The target is a toxin from an unclassified Bacteroidota bacterium, possibly just one domain of it: MKLSDHAKFKLEIYNISELKIINTCRMSAAEYFDKLEGSHIKIIEIQKKLFAVVYNKESQLIITVYKTDLKTIKNRQKIKDGFNI

The starting design was an 86-residue helical minibinder: MIEEIKKFKRRAKYVKYYLNKKDYEEAFFEFDRFIDVVLDHEGILGLGDVRSRITKAMKNVEALRELVDELLQKADEVLKKLEASQ

Backbone model:
């Protein structure tokens, strides 16, 4: 996996290394498909915080990263155009 | 373009709404998701040094408010020019 310029900037804000994100993503089995964005999302935990990693599966590019929580994930699973289980 | 800038403005207003309610957790949560859109609009809005401003805004409520107010002002300026040229 490689990171977009946006993803690199977001990791600087969070103070998380690129290697840490890549390695945690490779070990994670929590994958979803975001029907609204048309993108694949991995949910990862770093330092007891949850992050959504938006990536393009074909190119293996990490497009962006954002903070999330269990409540938001559960809400997205309930909506038709949200996360696919 | 006009609809894209209107959508941008709506996103910025959403952050401002939470700031005005003093719901700072939701304000930062919403802004975090908005960052990528802000980065994509640096050029059209004429923002200058936007990454430094975003970094500060993620750390400080007043910095976030100042940035959001500027985003709204710049979006309004762009919309005025675009609508006048129709």
């Amino acid at each position: 996996m490689k990171l977009s310029d946006h993803a690199k900037f977001k990791l600087e804000i969070y103070n998380i290394s690129e290697l840490k994100i890549i390695n945690t993503c490779r070990m994670s089995a929590a994958e979803y498909f975001d029907k609204l964005e048309g993108s694949h999302i991995k949910i990862i935990e770093i330092q007891k915080k949850l992050f959504a990693v938006v990536y393009n599966k074909e190119s293996q590019l990490i497009i962006t990263v954002y903070k999330t929580d269990l409540k938001t994930i559960k809400n997205r699973q309930k909506i038709k155009d949200g996360f696919n289980i | 373009m006009i609809e894209e800038i209107k959508k941008f403005k709506r996103r910025a207003k959403y952050v401002k709404y939470y700031l005005n309610k003093k719901d700072y957790e939701e304000a930062f949560f919403e802004f975090d998701r908005f960052i990528d859109v802000v980065l994509d609009h640096e050029g059209i809005l004429g923002l200058g040094d936007v990454r430094s401003r975003i970094t500060k805004a993620m750390k400080n409520v007043e910095a976030l408010r100042e940035l959001v107010d500027e985003l709204l002002q710049k979006a309004d300026e762009v919309l005025k020019k675009l609508e006048a040229s129709q």

The target's site combined a helical face (D5, H6, F9, K10, I13 and Y14) with a strand running through T64, Y66 and K67, and T72 and R76 beyond. The binder met it with its second and third helices. All structures and binding effects here are model predictions, and experiments might show something different. Each mutant was compared with the parent, the best design up to that point.

## D36N+L39F+T55E

Binder D36 hydrogen-bonded to target H6 and T64 and formed a salt bridge with K10. Binder L39 lay against target H6 and F9, which T55 only grazed along with I13. Predicted binding was greatly reduced, and no reliable pose emerged. Lost charge, extra bulk or an acid beside hydrophobic residues could each have been responsible.

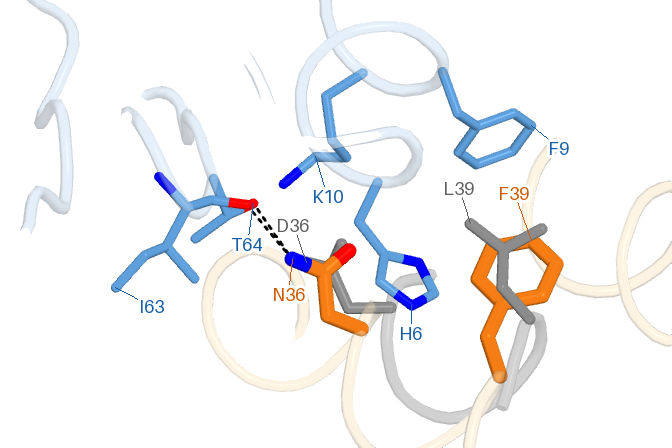
D36N+L39F near target H6, F9, K10 and T64, with old side chains gray, new ones orange and target residues blue. The close-ups each come from a single predicted structure, whose polar contacts are dashed; the description keeps to bonds found in a majority of the models.

## D32K

Binder D32 paired with target K10, hydrogen-bonded to Y14 and the backbone of K67, and touched Y66. The predicted effect was strongly negative. The complex could not be modelled with confidence, probably because lysine faces target K10 with a like charge and cannot accept the aspartate's hydrogen bonds.

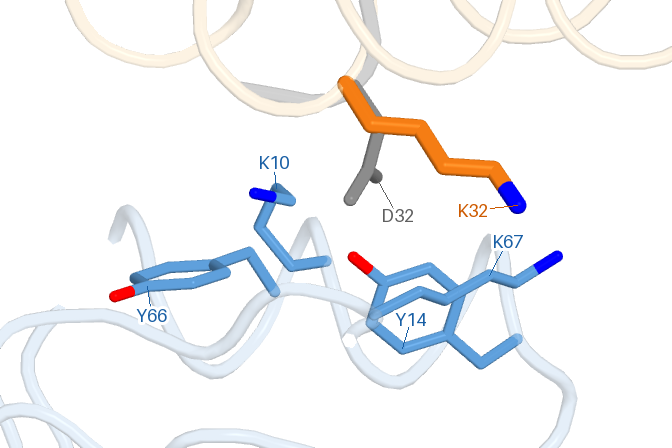
D32K overlaid on the parent's pose, with target K10, Y14, Y66 and K67.

## D36N+T55V

These edits changed binder D36, the partner of target H6, K10 and T64, and binder T55, at the fringe of target F9 and I13. The mutant was predicted to bind far more weakly and had no dependable pose. Suspicion fell on removing the charge beside target K10, though that edit was not isolated.

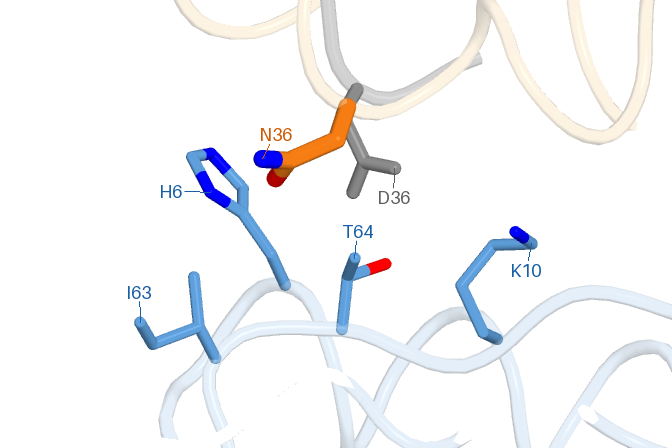
D36N beside target H6, K10, I63 and T64.

## R33D+D36N

Binder R33 rested on target Y66, near the like-charged R76, while binder D36 bridged to target K10. Predicted binding was sharply reduced, again leaving the pose uncertain. An acid near target R76 evidently did not suffice to offset whatever was lost.

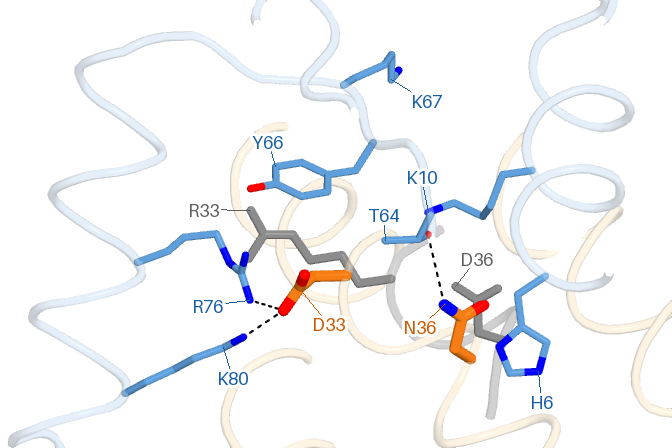
R33D+D36N among target H6, K10, T64, Y66 and R76.

## R33E+I35V

Binder R33 lay on target Y66, and binder I35 touched target F9 and K10. The predicted effect was negative. Binder E33 kept the Y66 contact and gained a salt bridge to target R76, but the shorter V35 no longer reached F9. Binder F29 also shifted from target T68 to D69, so altered packing may have outweighed the new charge pair.

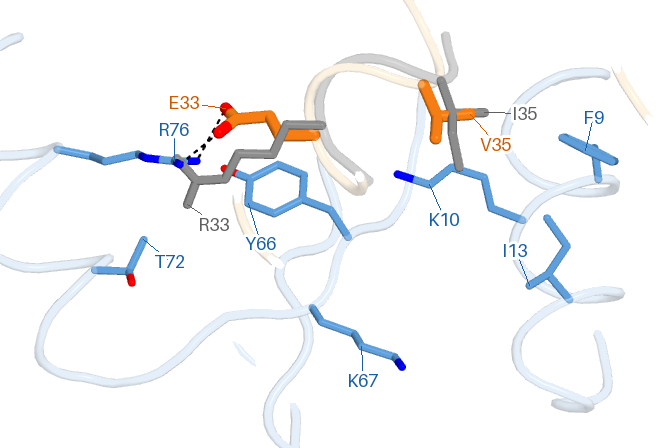
R33E+I35V with target F9, K10, Y66 and R76.

## R33E+R65K

Binder R33, next to target Y66 and R76, changed along with R65, which had no stable target contact. Predicted binding was reduced. Binder E33 again paired with target R76, and K65 stayed off the interface. The contacts do not explain the decline.

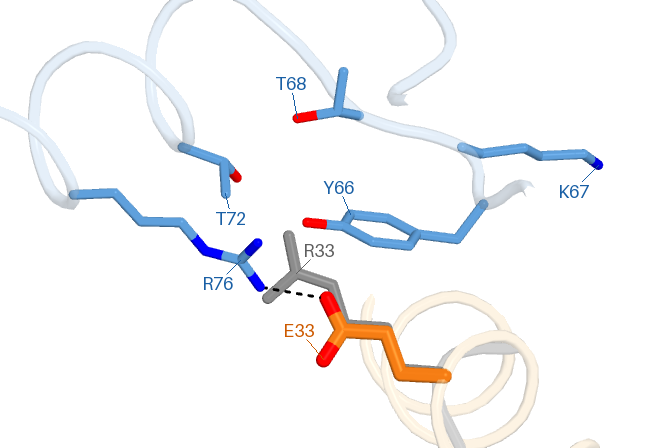
R33E near target Y66, K67, T72 and R76.

## D36N+V37S

Binder D36 engaged target H6, K10 and T64, whereas its neighbor V37 made no lasting contact. This mutant was predicted to bind much more weakly, with no trustworthy pose. Every mutant containing D36N had now fared this way, suggesting that this parent relied on the aspartate, although serine could also have weakened the helix.

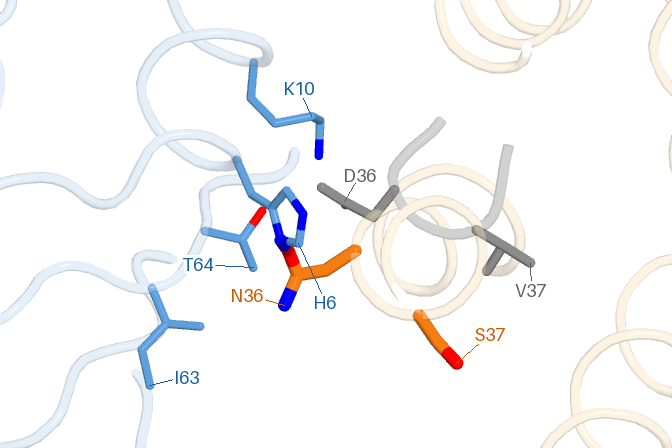
D36N+V37S beside target H6, K10, I63 and T64.

## D32E+R51E+M58R

Binder D32 held the polar network around target K10 and Y14, R51 paired with target D5 and lay on F9, and M58 covered target I13. The predicted effect was heavily negative, and no convincing pose was found. Lengthening the central acid, opposing target D5 with a like charge and placing arginine on a hydrophobic patch are all plausible causes.

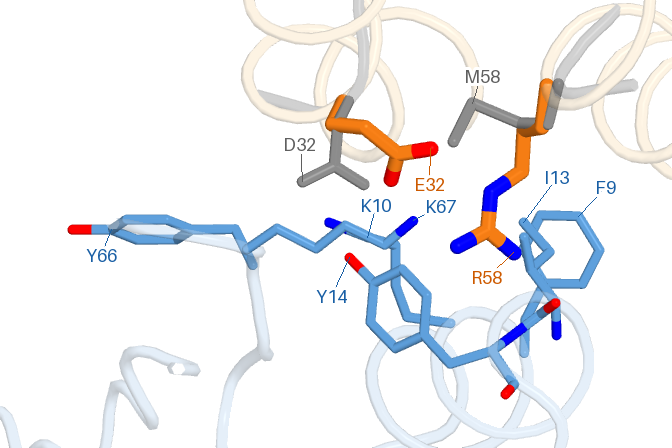
D32E and M58R overlaid on the parent's pose, with target K10, I13, Y14 and Y66.

## D40F+R51K

Binder D40 hydrogen-bonded to target H6, and binder R51 contacted target D5 and F9. Predicted binding was much reduced, without a credible pose. Phenylalanine cannot make that hydrogen bond, and lysine lacks arginine's reach and flat end, so either edit may have mattered.

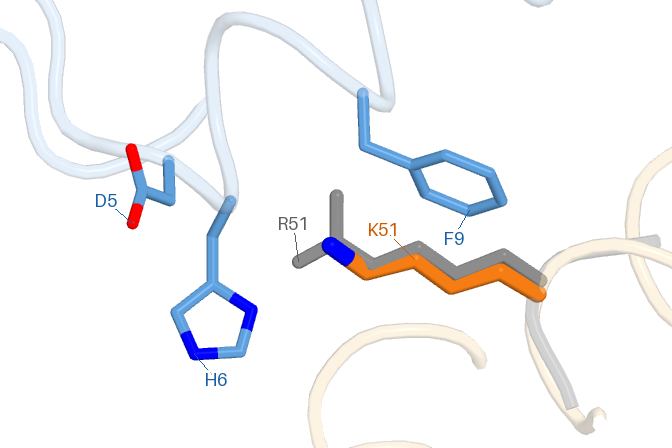
R51K next to target D5, H6 and F9.

## F29L+R33E+I35V

Binder F29 sat against target T68 and T72, R33 against Y66, and I35 against F9 and K10. Predicted binding was improved, and this mutant became the parent.

Binder L29 now touched target K67, E33 paired with target R76, and V35 kept only the K10 contact. Binder M58 reached target Y14, while D36 lost its salt bridge to K10. Since R33E+I35V alone had been unfavorable, F29L made the difference in this combination, perhaps because the smaller leucine let the helix settle against the strand.

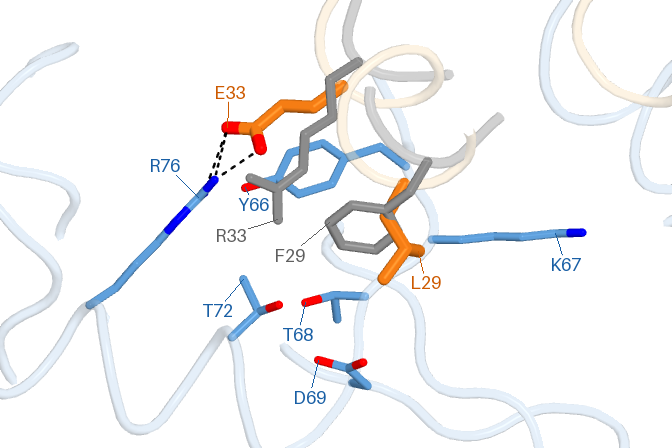
F29L and R33E with target Y66, K67, T68, T72 and R76.

## K59E

Binder K59 only brushed target I13. The mutant was predicted to bind more weakly. Binder E59 made no persistent target contact, so the contacts offer little explanation, though the reversed charge may have acted at a distance.

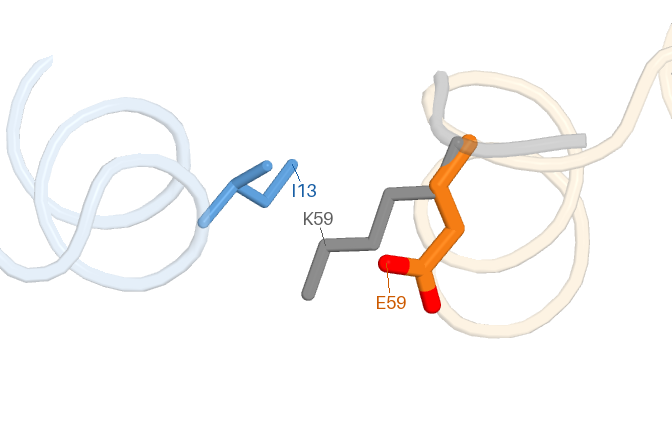
K59E near target I13.

## L29M+D40F

Binder L29 leaned on target K67, and D40 by now scarcely reached target H6. The predicted effect was strongly negative, with no reliable pose. Both mutants carrying D40F had done badly, which hints that a large aromatic fits poorly there, but methionine may have shared the blame.

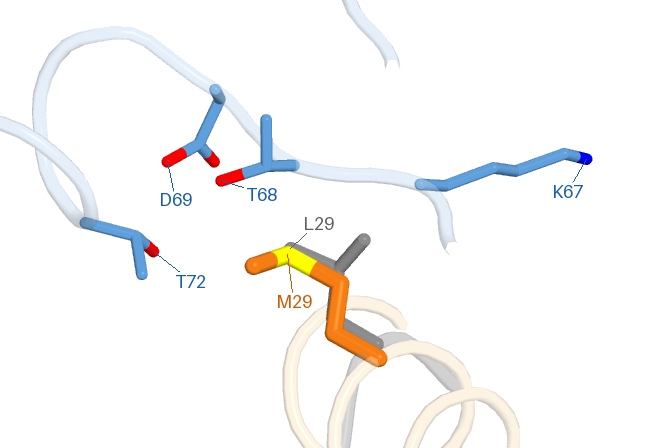
L29M beside target K67, T68, D69 and T72.

## D36N

In this parent, binder D36 touched target H6 and T64 without pairing with K10. Predicted binding was improved, and the edit was carried forward.

Binder N36 hydrogen-bonded to target H6 and stayed against T64. With the salt bridge already gone, a neutral amide probably supplied polar contact without the cost of burying an unpaired charge. The earlier D36N mutants all came from a parent that still had the bridge, so an edit's value can apparently depend on its surroundings.

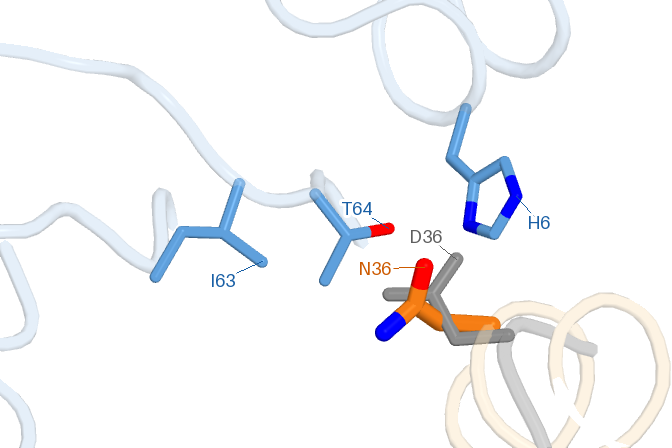
D36N with target H6, I63 and T64.

## L29M+E33K+N36M

Binder L29 contacted target K67, E33 engaged Y66 and R76, and N36 met H6 and T64. This mutant was predicted to bind far more weakly. Binder M29 left target K67, K33 lost the salt bridge to R76, and M36 touched H6, I63 and T64 without the hydrogen bond. Added hydrophobic contact seemingly could not replace these specific interactions.

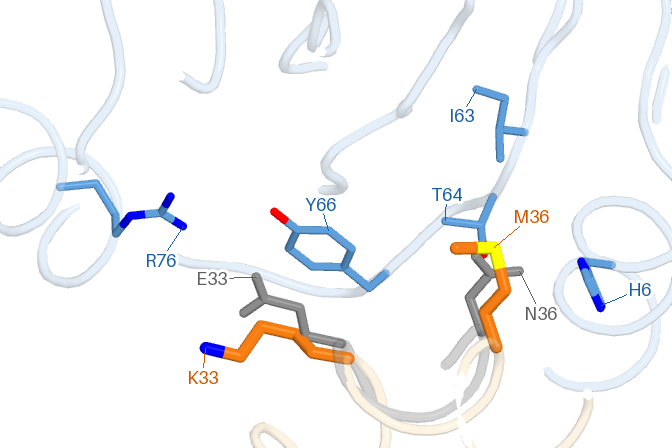
N36M and E33K with target H6, I63, T64, Y66 and R76.

## V50I+T55V

Binder V50 had no regular target contact, and T55 lightly touched target F9 and I13. The predicted effect was positive, making this the new parent. Binder V55 nestled against both residues, while I50 remained off the interface. Replacing threonine's hydroxyl with a methyl likely suited this hydrophobic patch, though I50 may have helped within the binder.

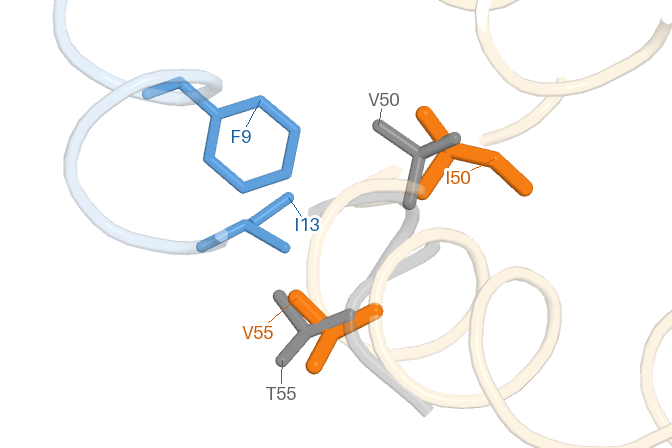
V50I+T55V near target F9 and I13.

## E26Q+H41F

Binder E26 sat near the like-charged target D69, and H41 had no consistent target contact. Predicted binding was essentially unchanged, so the parent stayed. Binder Q26 skimmed target T72, and F41 found no partner. Binder E25 moved close to target D69, perhaps just relocating the repulsion.

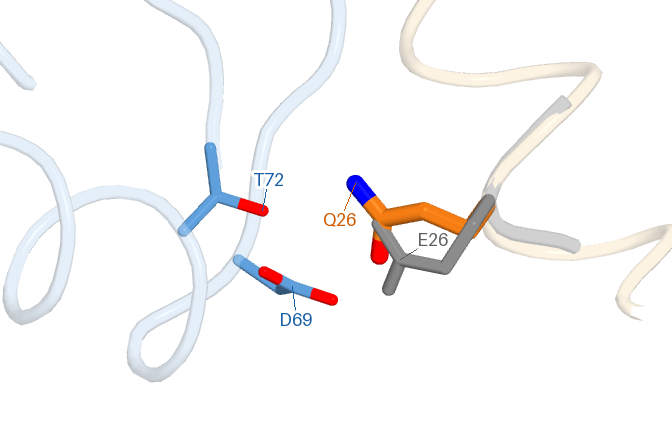
E26Q with target D69 and T72.

## E26Q+G43K

Binder E26, beside target D69, changed together with G43, which lay outside the interface. The predicted effect was neutral, and neither edit was kept. Binder Q26 grazed target K71 and T72, K43 made no stable contact, and E25 again approached target D69. Neutralizing position 26 seemed to offer little.

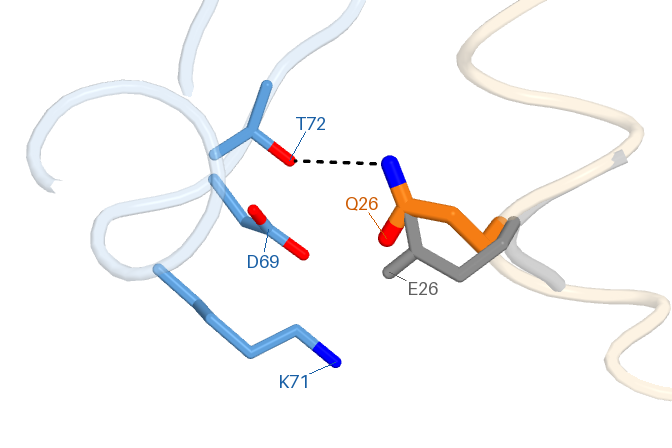
E26Q with target D69, K71 and T72.

## What this target wants

The best design carried F29L+R33E+I35V+D36N+V50I+T55V: MIEEIKKFKRRAKYVKYYLNKKDYEEAFLEFDEFVNVVLDHEGILGLGDIRSRIVKAMKNVEALRELVDELLQKADEVLKKLEASQ

It was predicted to bind far more tightly than the starting design, with a confidently modelled interface.

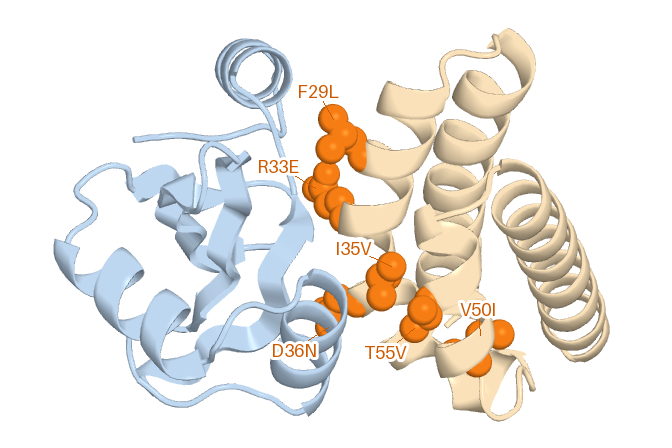
The final complex, with the target pale blue, the binder pale orange and side chains differing from the start as orange spheres.

The predictions favor an aspartate at binder position 32, facing target K10, Y14 and the K67 backbone. Around it, they favor leucine at 29 against target K67, accompanied by glutamate at 33 for R76 and valine at 35 against K10. Position 36 prefers a small polar side chain for target H6 and T64: apparently aspartate while it can pair with K10, and asparagine once it cannot.

Target F9 and I13 suit hydrophobic cover, supplied by binder L39, I54, V55 and M58. At the rim, binder R51 pairs with target D5, and binder K7 and R11 with target E37.

The clearest things to avoid, by these predictions, are lysine at binder position 32 and glutamate at 59. Phenylalanine at 39 or 40, methionine at 29 or 36, changes to R51 and charges at 55 or 58 also warrant caution, though they were only tried alongside other edits.